Biochemist: The target is GDP-mannose pyrophosphatase from Acidobacteriota, with this sequence: MRSWRRHSSETLFRHRLFELRRELHASGEGGDRREALVLDAPRWVNIVPVLADGSVVLVRQWRFGIGAPTLELPGGMVEPGEEPALAAARELEEETGYRAGVLELLGEVEPNPAFLSNRCATYLASELVKIGEPAGDGWEEIVVETARREELSALVAAGEIRHALVVAALYLWEVAPRP

The starting design is a 73-residue minibinder: GREEALKKIREIYEENPDDSQTALSQALTVLAKNGEVYYKDALDAFLYMKEEGYEFDSFEDMKDFIKDFFENR

Predicted structure:
């Protein structure tokens, strides 16, 4: 398989969510040239938050990319200078009002390596304590829900959980070594 | 244990002498992984540092910040 190296790049658009770049890649000495578009996005995290009774905390929120509400795990972007585990704790608290006592990395995935440069890290959160409510003081952007662990496969099969990174996170949890 | 964690966080500071956020974030994560602090308290310490705009001039400065935050809560 040929290896490609980035020869040059040009920023086409810059936003807090990503930088869109046009990159020229080369293969070998005097080899082929190929143009690629790359969305350079920050690292993402999502969290599988498990309550003492075994229920999983989910969020329902509007997603502009598809123009509809989705049922998801909490998650978000890792900020500059922030470790992914701390980002997971922060996003969990911001979106659900739960604070985790324990966080365990389940794994990482590449959201779409065809054009996204980033990774998404999935954390299992346990020993949860409710410390407040999600952000928002009169306009609710996020609805917190729970589901039993055994219901999650059915929610995926029925198309109620459709977010690719949520499905990936649930599979990472399914295949994780048991204690 | 604690001695190993302290050595690690000194290395973290020394690798990030001009980036207090990265240094502290990594140090707090090491402490939480080792069970020295809870993740919830590590998050509080990191957010407090960011809100207050702290910058550390030395490893001892960062160490004192951590010690003071966790011993006064």

Where does it sit?

Structural biologist: Against the target's loop around E79 to E83, the following helix, and strand residues from R99 to L103. The structures and binding outcomes are all computed, not measured. Each trial is compared with the best design so far, the template.

Biochemist: Up, down or flat: what does the binder change Y39→F do to binding?

Structural biologist: Down, by prediction. Y39, in the binder's third helix, rests against target V102 and L103. Phenylalanine lacks only the hydroxyl, which suggests that group matters, but the variant has no reliable pose to show why.

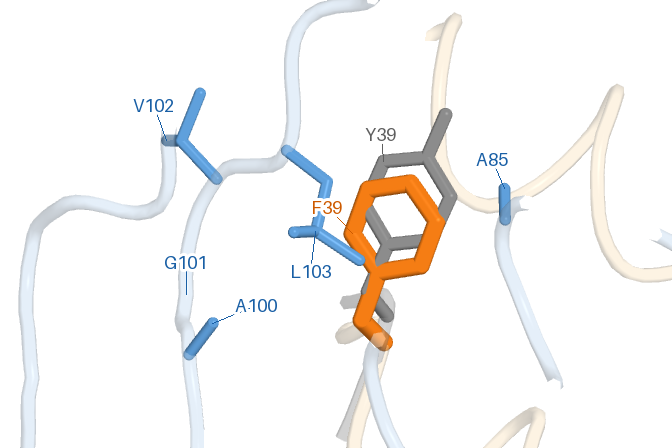
Y39→F near target A85 and A100 to L103, with the old side chain gray, the new one orange and target residues blue. In every panel, a dashed line is a polar contact in that particular model; only those that persist from model to model count as bonds in the text.

Biochemist: Suppose it carries L43→I. Is it a poorer binder?

Structural biologist: Yes, predicted poorer. Binder L43 lies against A89 and R90 on the target helix, and with isoleucine the docking becomes uncertain. Both are hydrophobic, so branching nearer the backbone may fit badly.

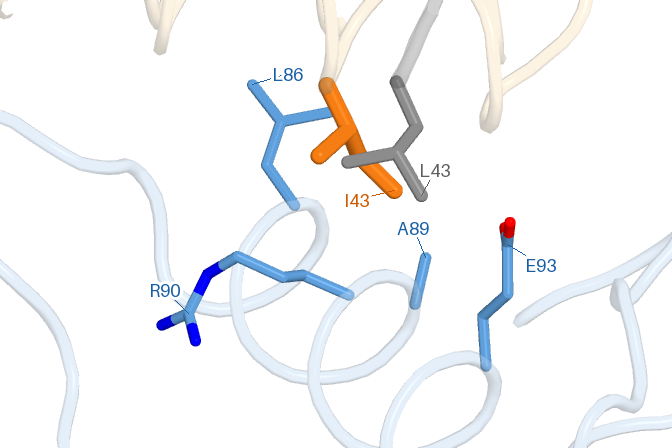
L43→I beside target L86, A89, R90 and E93.

Biochemist: Following T22→S, how does it compare with the template?

Structural biologist: It is expected to bind comparably. Either residue, in the binder's second helix, only grazes target G81. Binder Q26 loses its hydrogen bond to target E83, apparently at little cost.

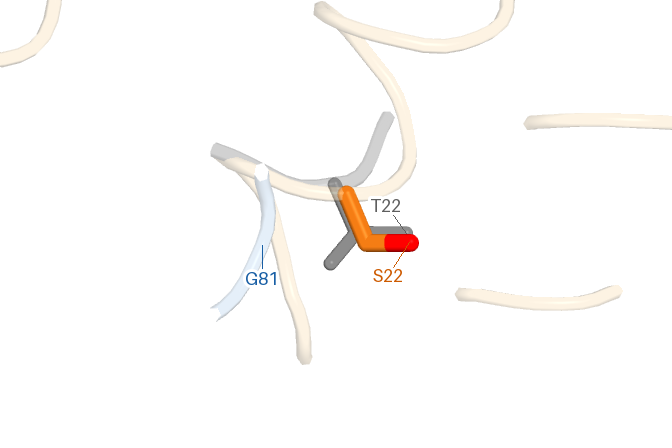
T22→S beside target G81.

Biochemist: Is binding up, down or flat with L43→R?

Structural biologist: Predicted down, with no dependable pose. A long, charged side chain probably makes a poor substitute for leucine against target A89, and target R90 may repel it.

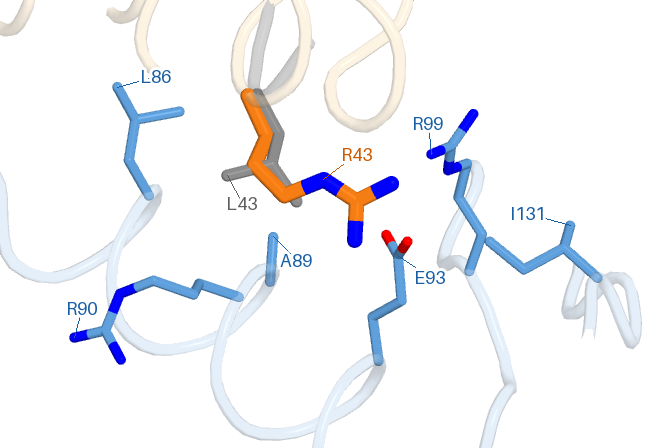
L43→R laid onto the template's pose, with target L86, A89, R90, E93, R99 and I131.

Biochemist: Suppose L43→Q instead. Does binding suffer?

Structural biologist: Yes, in the model, and the placement is again uncertain. Glutamine is neutral but polar. Taken with isoleucine and arginine, it suggests that the patch at target A89 and R90 prefers both leucine's shape and its hydrophobicity.

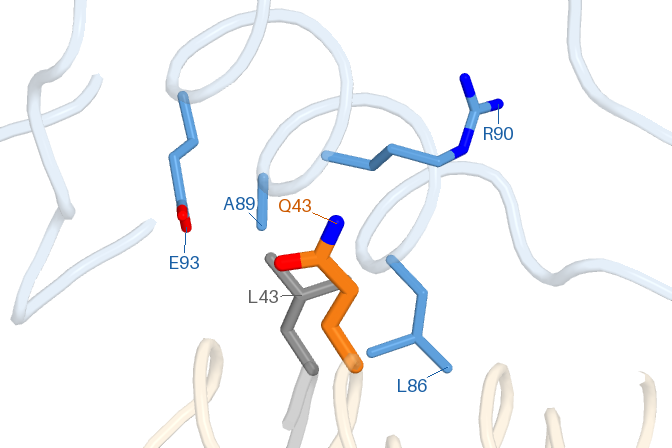
L43→Q beside target L86, A89, R90 and E93.

Biochemist: After Y38→K, how does the binder compare?

Structural biologist: It is predicted to bind better, and becomes the template. The tyrosine, in a binder loop, only brushes target G101. Lysine settles against it and forms a salt bridge with target E127, a charge pairing that plausibly drives the gain. Nearby, binder Y39 gains contact with target A85, and the backbone of binder K40 hydrogen-bonds to target R99 and the A100 backbone. Binder Q26 loses its hydrogen bond to target E83.

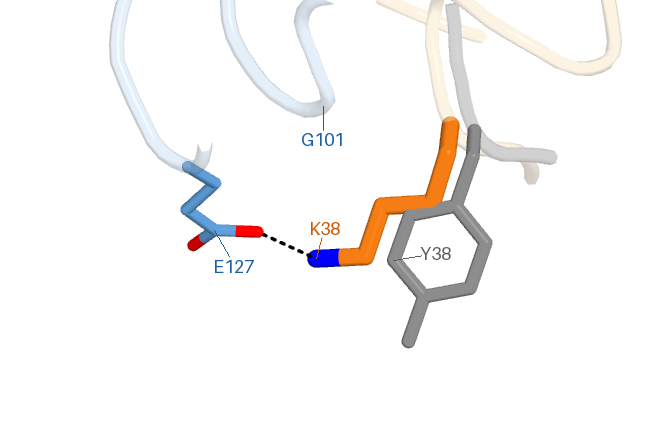
Y38→K beside target G101 and E127.

Biochemist: Up, down or flat for K40→Y?

Structural biologist: Up, by a large predicted margin, so it joins the template. In the binder's third helix, lysine packs only against target R99, whereas tyrosine covers R99, A100 and G101 and keeps both backbone hydrogen bonds. A flat ring probably suits a strand left exposed by glycine, and removing a positive charge beside arginine may help too.

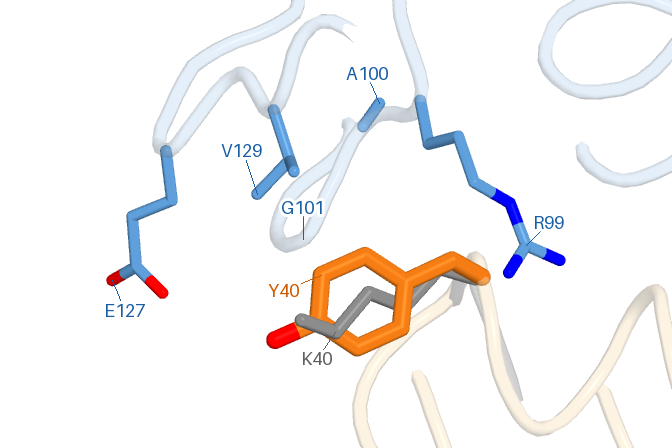
K40→Y beside target R99, A100, G101, E127 and V129.

Biochemist: Suppose T29→V is present. Is the binder poorer?

Structural biologist: No, predicted about as good. Threonine touches target E83, and the nonpolar valine also reaches A85 and L86. Those extra contacts bring no clear gain, so threonine stays.

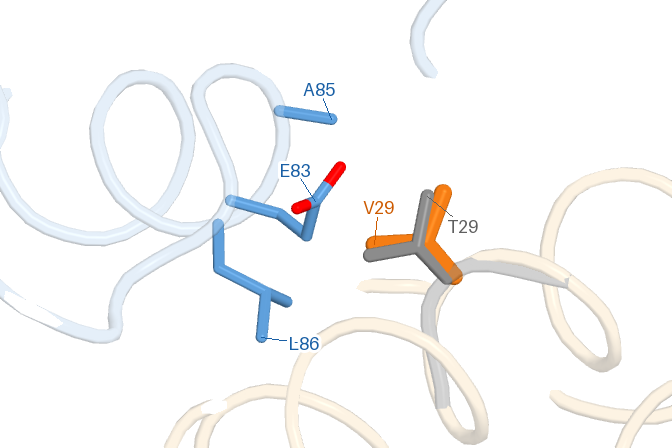
T29→V beside target E83, A85 and L86.

Biochemist: Following E55→V, how does it compare?

Structural biologist: Computed binding is comparable. Neither side chain at this binder loop position makes lasting contact with the target, which probably explains why the charge is dispensable.

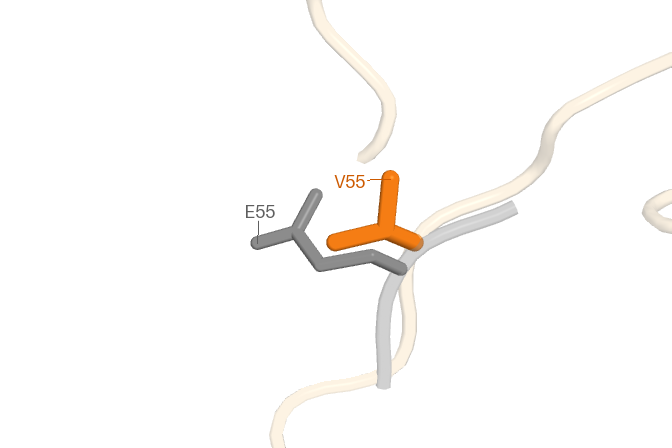
E55→V, with no target residue close enough to draw.

Biochemist: Does D41→L send binding up, down or neither?

Structural biologist: Neither, by prediction. Position 41 shares the binder's third helix with several interface residues, but neither aspartate nor leucine steadily engages the target.

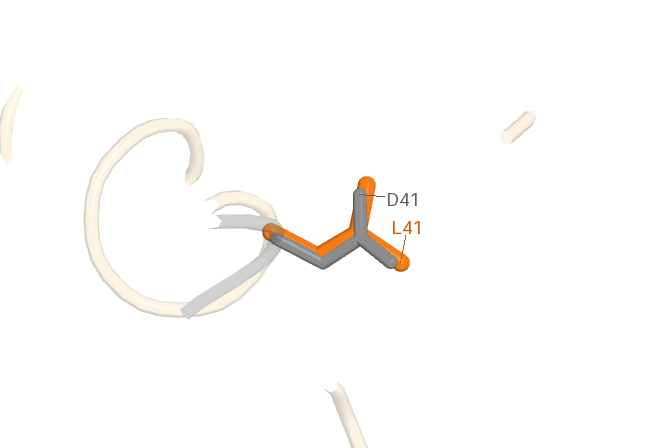
D41→L, with no target residue within drawing range.

Biochemist: Suppose L24→V. Does binding weaken?

Structural biologist: No, it is modelled as much the same. This shortens a hydrophobic side chain in the binder's second helix that has no consistent target contact before or after.

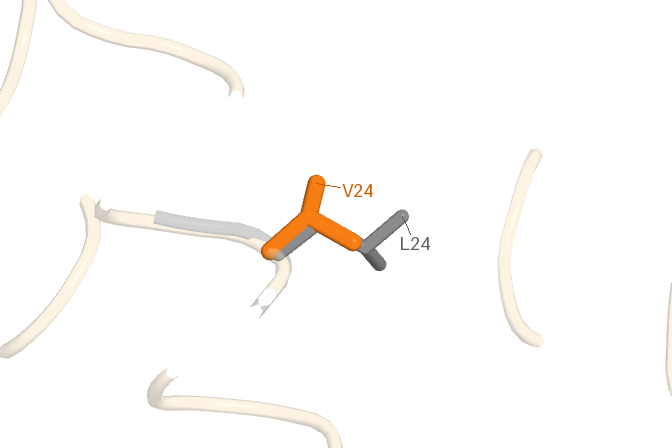
L24→V, with no target residue near enough to show.

Biochemist: With I66→L, how does it stand against the template?

Structural biologist: About level in predicted binding. Neither isomer, in the binder's fourth helix, holds a contact with the target. None of these neutral changes is kept.

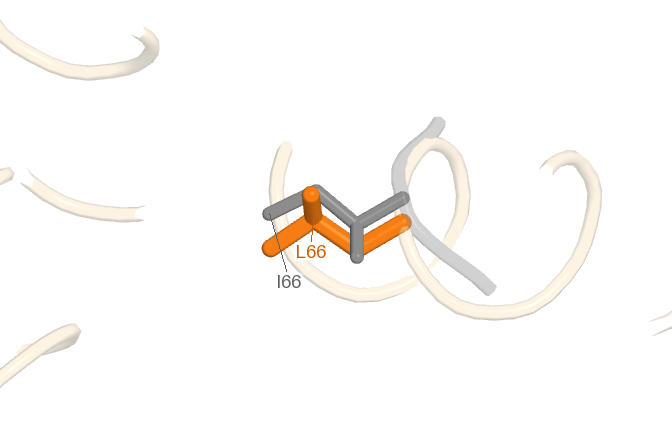
I66→L, with no target residue close enough to appear.

Biochemist: Up, down or flat with F46→M?

Structural biologist: Sharply down, in the prediction. F46, in the binder's third helix, presses against target E82 and L86. Methionine hardly reaches L86, and binder S25 loses its packing against target E83. The broad, rigid ring seems to fill a space that a flexible chain cannot.

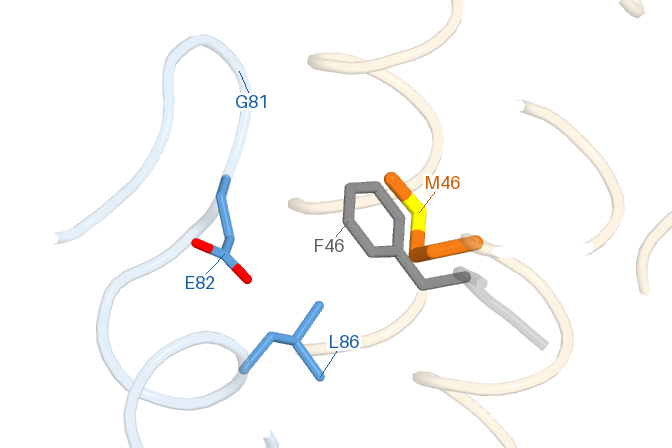
F46→M beside target G81, E82 and L86.

Biochemist: Suppose it has S25→T. Is it a poorer binder?

Structural biologist: Yes, predicted far poorer. Both residues lie against target E82 and E83 and hydrogen-bond to the E83 backbone, so their own contacts don't explain it. Binder F46 does lose contact with target E82, so the added methyl may crowd this corner.

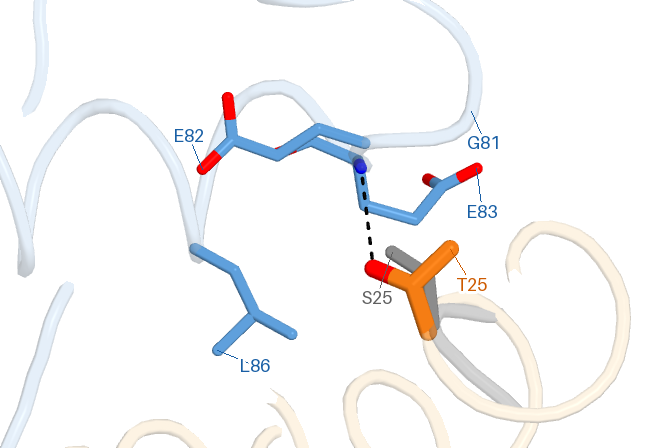
S25→T beside target G81, E82, E83 and L86.

Biochemist: Following Q26→M, how does binding compare?

Structural biologist: It is computed to be worse. Both side chains rest on target E83, and binder S25 even gains a hydrogen bond to the target's G81 backbone. The contacts give no clear cause, though a polar amide may suit these acidic surroundings better.

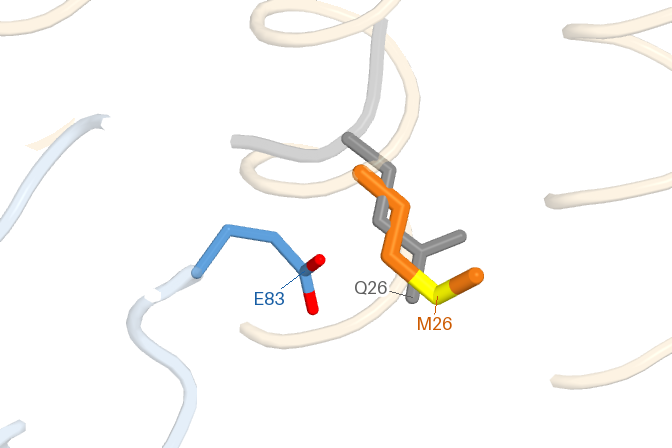
Q26→M beside target E83.

Biochemist: Which design is best overall?

Structural biologist: Y38→K + K40→Y, which has a confidently modelled interface and is predicted to bind far better than the start: GREEALKKIREIYEENPDDSQTALSQALTVLAKNGEVKYYDALDAFLYMKEEGYEFDSFEDMKDFIKDFFENR

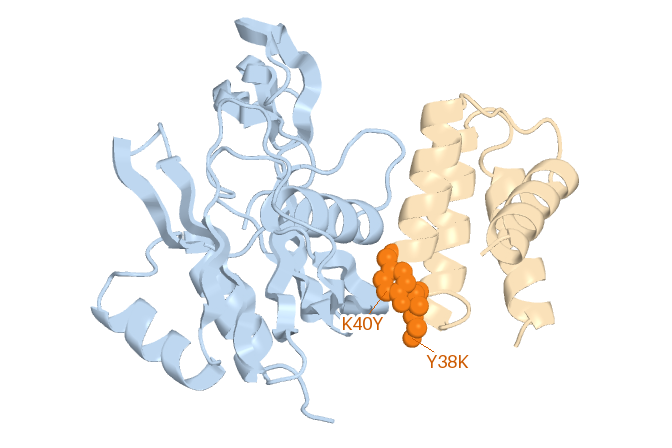
The final complex, with the target pale blue, the binder pale orange and the side chains of Y38→K + K40→Y as orange spheres.

Biochemist: So what does this target want from a binder?

Structural biologist: Along the target strand, the predictions favor lysine at binder position 38 to pair with target E127, and tyrosines at 39 and 40 for packing and backbone hydrogen bonds. Against the target helix and acidic loop, they favor leucine at binder 43, an aromatic ring at 46, a small hydrogen-bonding serine at 25 and glutamine over methionine at 26. Binder D44 and K50 form salt bridges with target R99 and E79 respectively, though no trial tests them.

On the binder, the predictions argue against removing the hydroxyl at 39, placing isoleucine or polar residues at 43, giving up the ring at 46 or enlarging 25. Changes at positions without steady target contact make little predicted difference.